# Minibinder design against a UspA domain-containing protein

Target, a UspA domain-containing protein: MFQHILIPTDGSELSRKAVAGALDFAKTLGARLTAYTCLEEYPYTPFSEIVVETPQAFKERVEAQAHVVLKDVEDAAVSAGIRCDTDMSCFAVPYMGIIDAAERHGCDVIFMASHGRRGLAGLLLGSETQKVLTHTEIPVIVYR

Starting binder, 63 residues: NIEEDDDDYFEYEIELDENGKYWIYFYIRKNGKKRWIALVVSDPSELKKFADALYEVLKKELQ

Modelled complex:
């Protein structure tokens, strides 16, 4: 039985559809959510003597953005009567952060969105969804 | 067109992909709302667990 759903979110229209679907599933299953956002790494280079943004300013900006995105999910969960934790962490590639968050929070399913049509022949997956599917044994719900 | 499908329905398919993952797809219509949902698992023994869980979801939505 699925009891704890990881829902990755970046504030995009596709991720908002996934959040709406995850809330419906959580309500019906009696499950709770963890909403997760992967933070970008600072673009650190050996040649960064031309500094556009300091590491601290970058960190504050990406964290502030993540808080806005996660707050929206949290508010929607409150409105739906669903328990929702939030999490954010820094990974160079989002699929690794998604899997790490699911493991750290003890999620038993990952809920992700897809573009496209029914069946594998018509399914259009984002690159991160494909990478999650091939790098974890945690069940993945794909929602359209 | 008068042959529009207005009834609630539930259909499913199971496929094995090239990476050895099992996909169970659900095509659900309830109260005029359509959903497409898939579960992807590595171990086919887990399909029963998901089918049971989704059955409970669908049972509640059809009440």

The binder's third strand pairs, backbone to backbone, with the target strand running from Val140 to Arg144. On one side, the binder's helix covers the target's Phe2, Phe25, Thr28 and Leu29. On the other, its sheet meets the target's Arg118 to Leu125 loop and Leu133.

All structures and effects on binding here are computed, not measured. Each trial alters the working design, the best binder so far, and is compared with it. Only substitutions from trials that improve on it carry forward.

## Trial 1: Val41 to Thr, Phe50 to Ala

The binder's Val41 rests on the target's Pro139, and its Phe50 on the target's Phe2. The modeled complex suggests that these substitutions leave binding about the same.

Both new residues keep those partners, so a large ring at position 50 appears dispensable in this pairing.

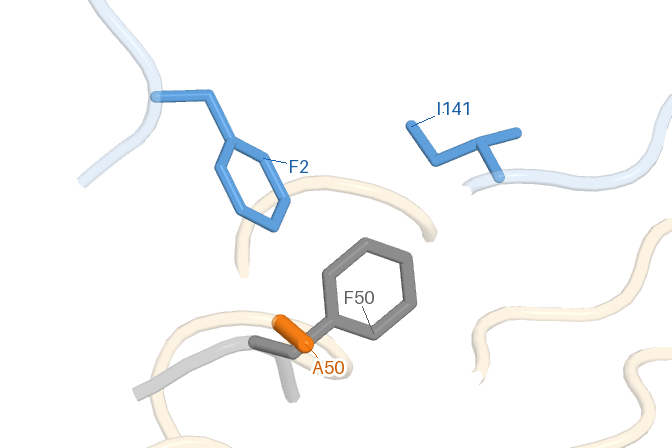
Phe50 to Ala beside Phe2 and Ile141, with the old side chain gray, the new one orange and target residues blue. Each close-up shows one of several predicted models, with close polar atoms joined by dashes; the text follows the consensus of the predictions, so the two can differ.

## Trial 2: Glu13 to Phe, Arg35 to Tyr

The binder's Glu13 has no consistent partner, while Arg35 grazes the target's Tyr143. With both made aromatic, predicted binding deteriorates.

The variant cannot be placed reliably on the target, so contacts offer no explanation.

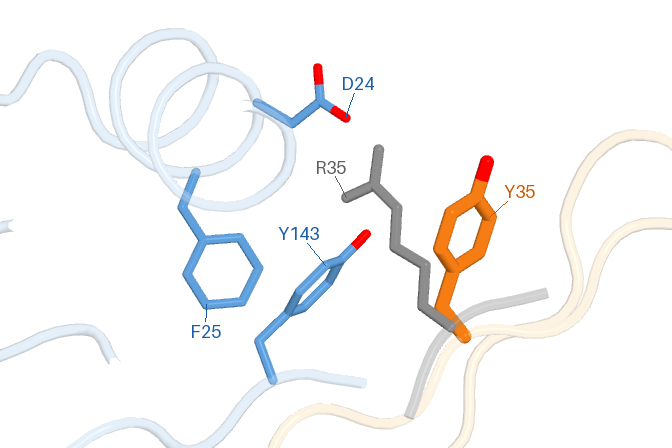
Arg35 to Tyr, overlaid on the earlier design's pose, near the target's Asp24, Phe25 and Tyr143.

## Trial 3: Phe50 to Tyr

The binder's Phe50 lies against the target's Phe2. When it gains a hydroxyl, modeled binding improves.

Tyr50 keeps that contact and also reaches the target's Pro139, probably because it extends a little farther. This variant becomes the working design.

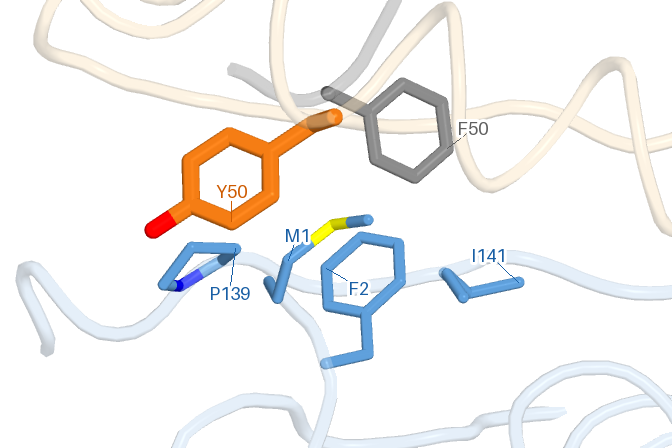
Phe50 to Tyr among the target's Met1, Phe2, Pro139 and Ile141.

## Trial 4: Glu11 to Asp, Leu39 to Phe

The binder's Glu11 forms a salt bridge with the target's Arg118, and Leu39 touches the target's Phe2. The substitutions yield a binder predicted to grip less firmly.

Phe39 adds contacts with the target's Pro139 and Ile141, but the shorter Asp11 loses its bridge. The binder's Glu13 also releases Arg118, and its Glu15 and Tyr27 lose hydrogen bonds to that loop's backbone. These losses may outweigh the extra packing.

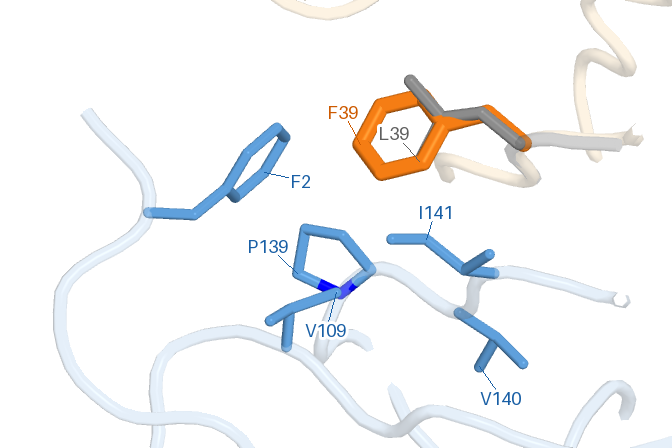
Leu39 to Phe near the target's Phe2, Pro139 and Ile141.

## Trial 5: Leu54 to Lys

Leu54, in the binder's helix, leans on the target's Phe25. The model suggests that lysine here loosens binding.

No dependable pose emerges. A plausible cause is the cost of putting a charge into a hydrophobic contact.

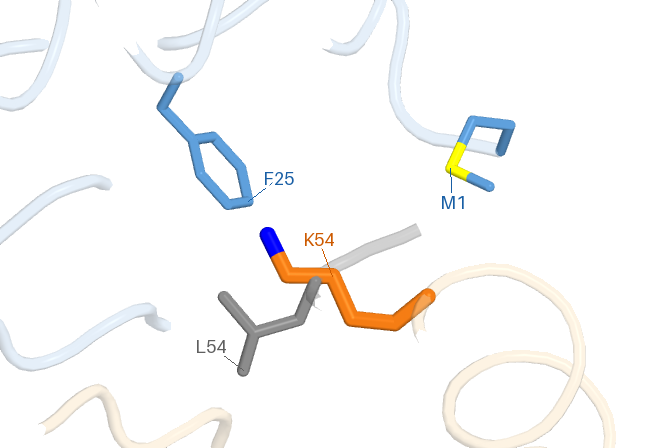
Leu54 to Lys near the target's Met1 and Phe25.

## Trial 6: Asn19 to Phe, Tyr25 to Asp

The binder's Asn19 touches the target's Thr134, and Tyr25 lies along the target's Gly119 and Leu120. With this pair of substitutions, predicted binding improves.

Phe19 stays on Thr134, perhaps offering it more nonpolar surface. Asp25 has no regular partner, and the binder's Glu13 loses its bridge to the target's Arg118, so contacts explain the gain poorly. Both substitutions carry forward.

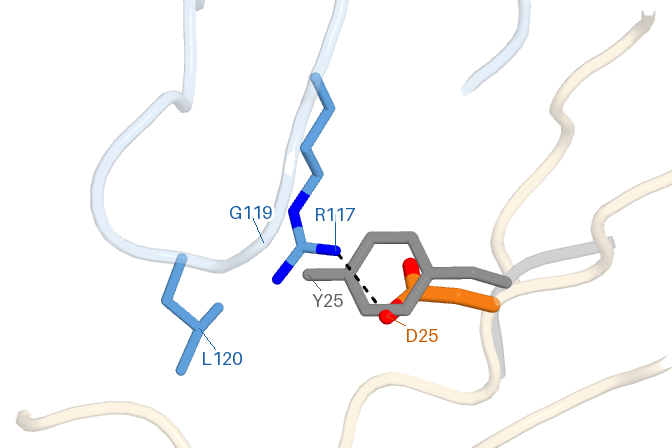
Tyr25 to Asp beside the target's Arg117, Gly119 and Leu120.

## Trial 7: Ala38 to Thr, Tyr50 to Leu

The binder's Ala38 shares a backbone hydrogen bond with the target's Val142, and Tyr50 touches the target's Met1, Phe2 and Pro139. When both are replaced, computed binding suffers.

Leu50 keeps only Phe2. Thr38 retains the backbone bond, but the binder's Trp23 and Trp36 both leave Val142. Crowding by the branched threonine or reduced coverage at position 50 could be responsible.

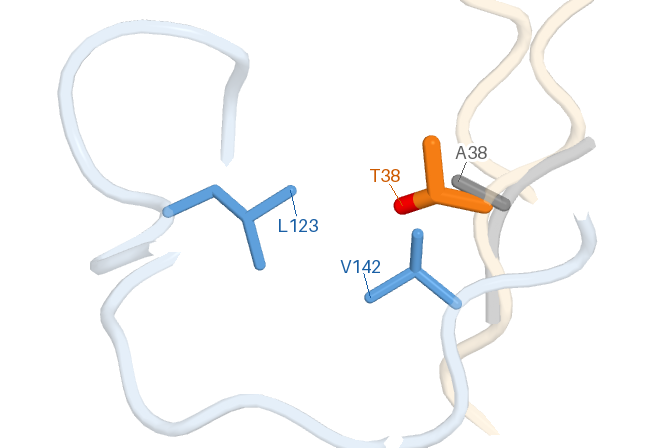
Ala38 to Thr near the target's Leu123 and Val142.

## Trial 8: Arg35 to Met, Ile37 to Val, Glu61 to Ile

The binder's Arg35 brushes the target's Tyr143, and Ile37 sits against it. Glu61 skims the target's Asp24, Phe25 and Thr28. The three substitutions yield a binder expected to grip more firmly.

Ile61 settles onto all three of those residues, Val37 keeps Tyr143, and Met35 finds no lasting partner. The binder's Glu15 and Trp23 shift from the target's Leu120 to Arg118. Replacing an acid near the target's Asp24 with a hydrophobic group may help, though no substitution is isolated. All three are kept.

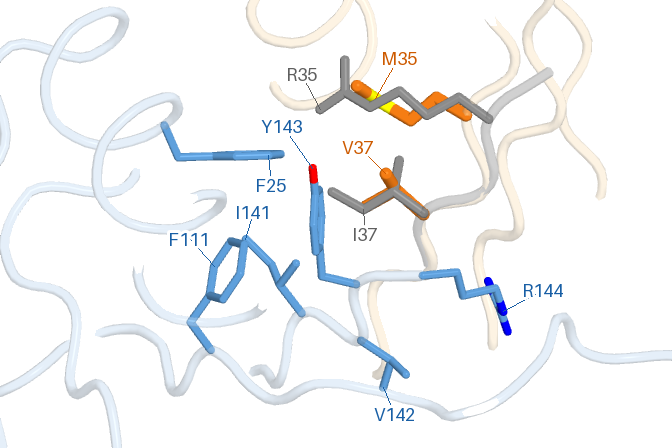
Ile37 to Val and Arg35 to Met near the target's Phe25, Ile141 and Tyr143.

## Trial 9: Trp23 to His, Trp36 to Arg

The binder's Trp23 covers the target's Arg118, Leu125 and Leu133. Trp36 lies against the target's Arg117 and Arg144, with a backbone bond to the latter. The modeled complex suggests that replacing both loosens binding.

His23 only grazes the target's Leu123 and Leu133, and the binder's Glu15 loses its salt bridge to Arg118. Arg36 keeps the backbone bond but brings a like charge close to Arg144. This trial alone cannot separate the two substitutions.

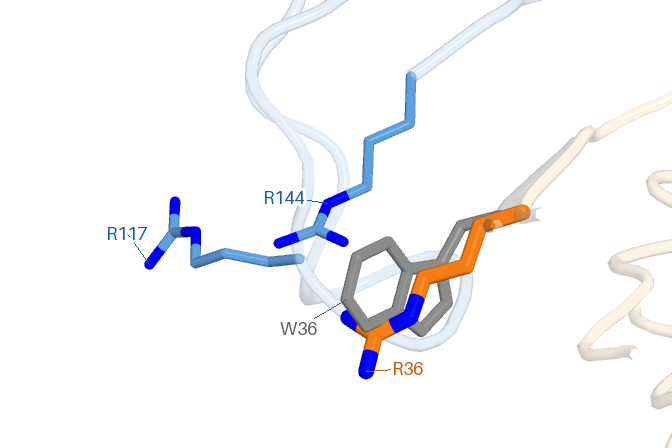
Trp36 to Arg beside the target's Arg117 and Arg144.

## Trial 10: Val37 to Ala, Tyr50 to Arg

The binder's Val37 contacts the target's Tyr143, while Tyr50 contacts the target's Phe2 and Pro139. With these substitutions, predicted binding deteriorates sharply.

The model finds no trustworthy pose. Trimming one hydrophobic contact and placing a charge in another could each contribute.

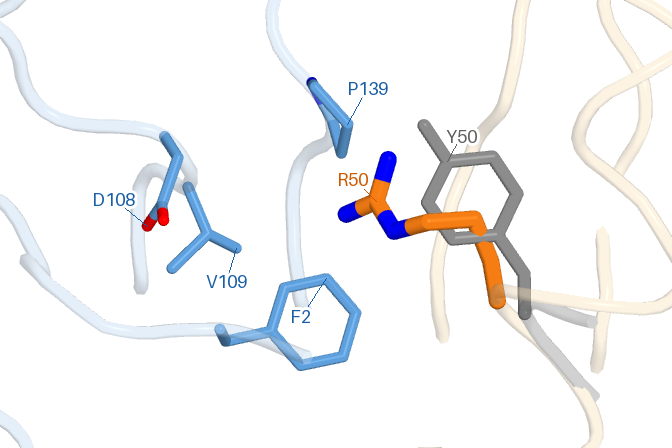
Tyr50 to Arg, overlaid on the earlier design's pose, near the target's Phe2, Val109 and Pro139.

## Trial 11: Trp23 to His

The binder's Trp23, which spans the target's Arg118, Leu125 and Leu133, now changes alone. Modeled binding suffers.

His23 touches only the target's Leu120, and the binder's Glu15 again loses Arg118. The smaller, more polar ring probably cannot cover this leucine patch, which could also account for trial 9.

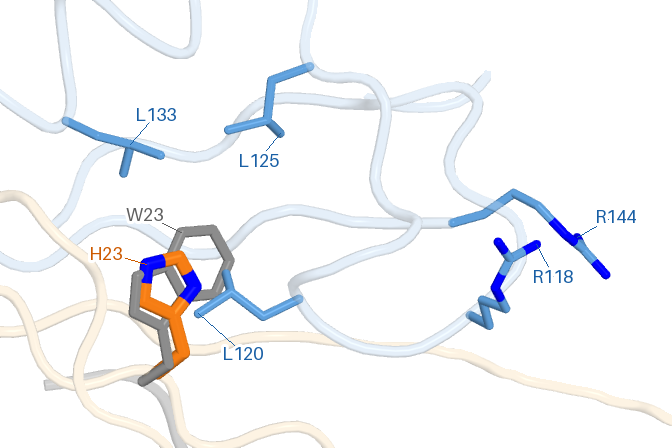
Trp23 to His among the target's Arg118, Leu120, Leu125 and Leu133.

## Trial 12: Tyr27 to Phe, Ala38 to Glu, Ile61 to Gln

The binder's Tyr27 now has no regular partner. Ala38 pairs with the target's Val142, and Ile61 covers the target's Asp24, Phe25 and Thr28. The substitutions yield a binder predicted to grip far less firmly.

New contacts do form: Phe27 meets the target's Arg118, Glu38 makes a salt bridge with the target's Arg144, and Gln61 hydrogen-bonds to Asp24's backbone. However, Gln61 gives up Phe25 and Thr28, and the binder's Glu15 loses Arg118. The polar gains may not repay lost packing or added bulk at position 38.

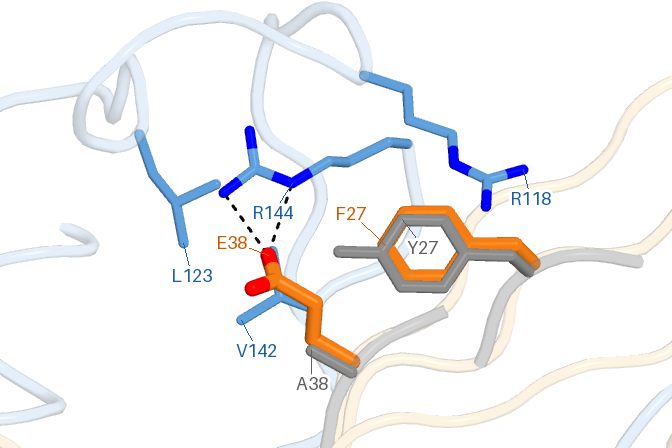
Ala38 to Glu and Tyr27 to Phe near the target's Arg118, Val142 and Arg144.

## Trial 13: Glu15 to Ala, Lys60 to Arg

The binder's Glu15 forms a salt bridge with the target's Arg118, and Lys60 rests on the target's Thr28. The model suggests that this pair leaves binding essentially unchanged.

Ala15 loses the bridge, while Arg60 keeps Thr28 and adds a hydrogen bond to its backbone. Either the effects cancel or neither matters much.

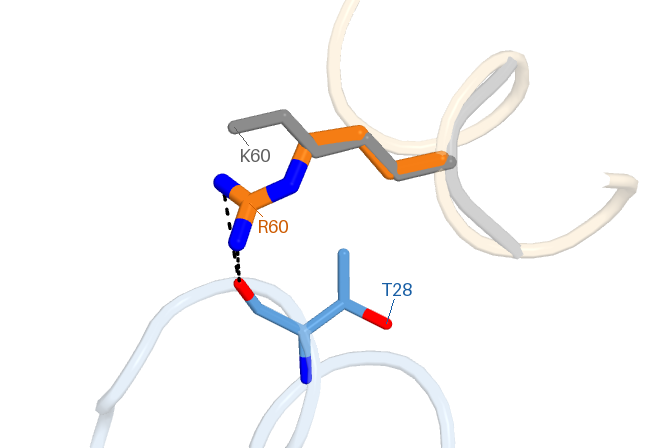
Lys60 to Arg beside the target's Thr28.

## Trial 14: Asp17 to Trp, Ala38 to Val, Ile61 to Tyr

The binder's Asp17 lightly touches the target's Arg118. Ala38 pairs with the target's Val142, and Ile61 lies across the target's Asp24, Phe25 and Thr28. With all three enlarged, predicted binding deteriorates greatly.

Trp17 gains the target's Gln130, Leu133 and Thr134, and Val38 keeps the backbone bond. Tyr61 merely brushes Asp24, and the binder's Glu15 and Trp23 lose Arg118. As in trial 12, poor fit at position 38 or 61 is a likely cause.

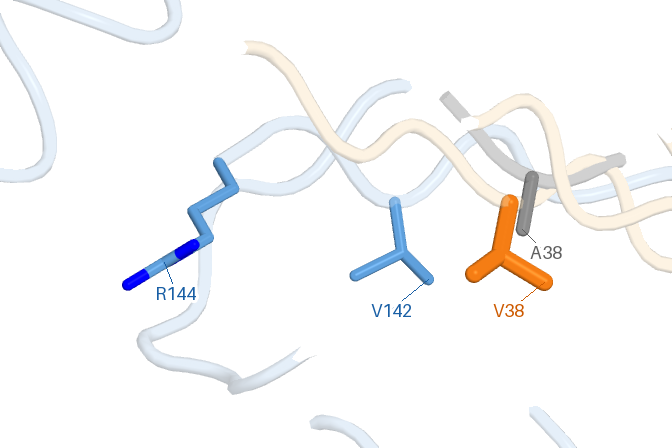
Ala38 to Val near the target's Val142 and Arg144.

## Trial 15: Trp36 to Arg, Glu46 to Gln

The binder's Trp36 lies against the target's Arg117 and Arg144, while Glu46, in a loop, makes no sustained contact. When both change, computed binding improves.

Arg36 keeps the backbone bond to Arg144 and adds a hydrogen bond to Arg117's backbone, which may offset the nearby like charge. The binder's Trp23 moves from the target's Arg118 onto Leu120 and Leu123, and Glu15 trades Arg118 for Leu120. Gln46 stays free, but its contribution cannot be excluded. Both carry forward, and the result points further to His23 as the problem in trial 9.

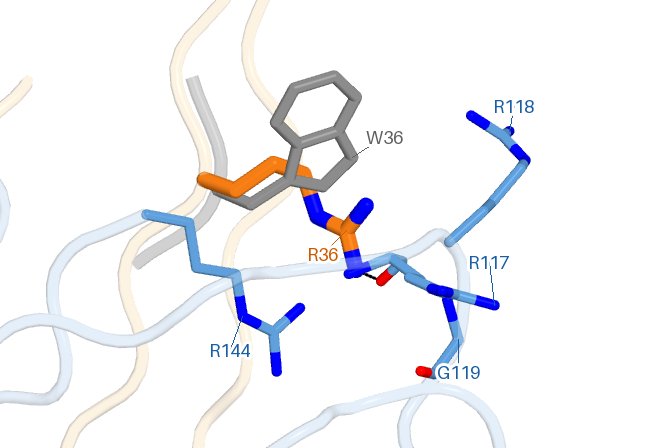
Trp36 to Arg beside the target's Arg117, Arg118, Gly119 and Arg144.

## Trial 16: Tyr27 to Glu, Leu58 to Ile

The binder's Tyr27 has no consistent partner, and Leu58 touches the target's Phe25. The substitutions yield a binder expected to grip more firmly.

Glu27 remains unpaired and Ile58 keeps Phe25. The binder's Met35 gains Phe25 and its Leu54 gains the target's Met1, while Tyr50 leaves the target's Pro139. Subtle repacking around Phe25 may explain the gain. Both substitutions join the working design.

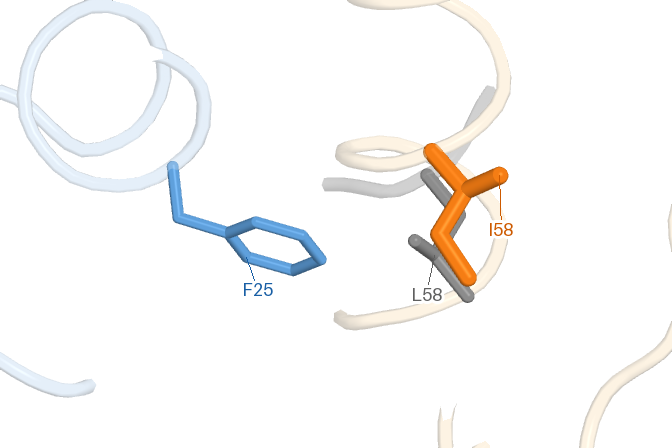
Leu58 to Ile beside the target's Phe25.

## Trial 17: Tyr12 to Ile

Tyr12, on the binder's first strand, makes no lasting contact with the target. The modeled complex suggests that isoleucine here leaves binding about the same.

Ile12 also stays clear. The binder's Arg36 loses its hydrogen bond to the target's Arg117, so that bond seems nonessential.

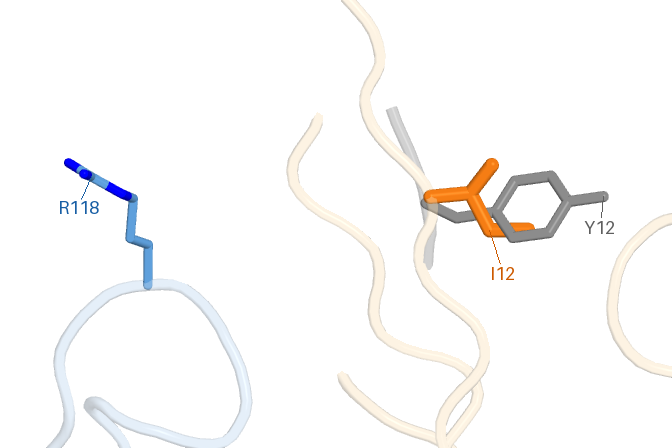
Tyr12 to Ile, shown with the target's Arg118.

## Trial 18: Ala38 to Thr, Leu54 to Val

The binder's Ala38 pairs with the target's Val142, and Leu54 now touches the target's Met1. With these substitutions, predicted binding deteriorates sharply.

Thr38 keeps its backbone bond and adds the target's Leu123, while Val54 moves to the target's Phe2 and Phe25. The binder's Trp23 loses Val142, as in trial 7, Leu39 loses Phe2, and Asp25 loses a salt bridge it has acquired with the target's Arg144. Crowding at position 38 is again plausible, though valine is also less suited to a helix than leucine.

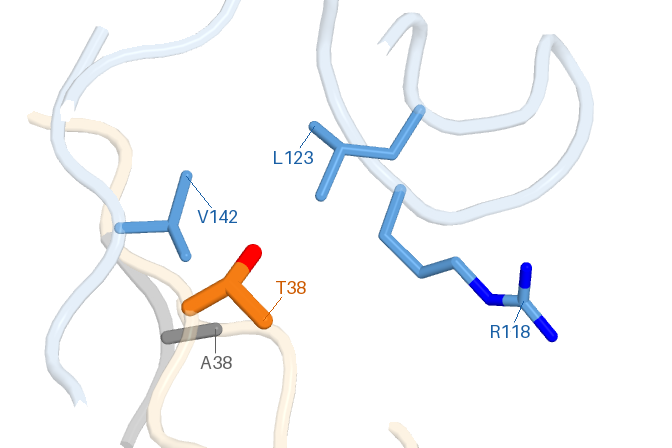
Ala38 to Thr near the target's Arg118, Leu123 and Val142.

## The resulting design

The overall best, from trial 16: NIEEDDDDYFEYEIELDEFGKYWIDFEIRKNGKKMRVALVVSDPSQLKKYADALYEVIKKILQ

It combines the substitutions of trials 3, 6, 8, 15 and 16. It is predicted to bind far better than the starting binder, and its interface is modeled with confidence.

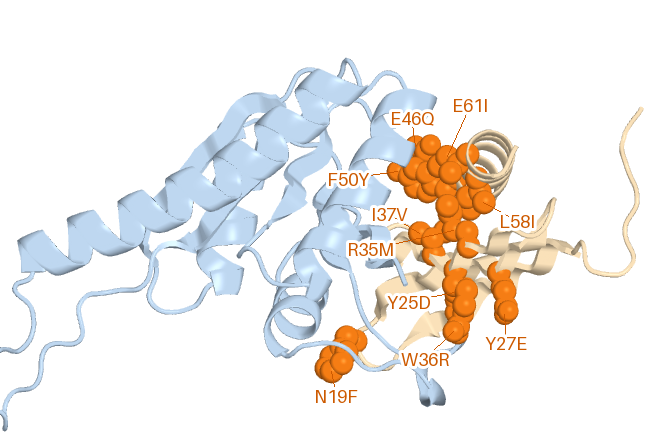
The final complex, with the target pale blue, the binder pale orange and side chains that differ from the start as orange spheres.

## What this target wants

The predictions favor a binder strand that pairs with the target's edge, using the backbone of Arg36, Ala38 and Val40 against the target's Arg144, Val142 and Val140. Position 38 is best kept small: every variant with Thr, Val or Glu there fares worse, although each carries other substitutions.

On one side of that strand, they favor a large aromatic, the binder's Trp23, over the target's Leu120, Leu123, Leu125 and Leu133. Histidine is a poor replacement. The arginine-rich rim nearby accommodates the binder's Asp25 and Arg36, but an added salt bridge does not guarantee a gain.

On the other side, they favor hydrophobic cover. The binder's Met35, Val37, Val57, Ile58 and Ile61 surround the target's Phe25, while its Leu39, Tyr50 and Leu54 cover the target's Met1 and Phe2. Tyrosine is preferred to phenylalanine at position 50. Avoid lysine at 54 and, on the weaker evidence of combined substitutions, alanine at 37, arginine at 50, valine at 54, and glutamine or tyrosine at 61.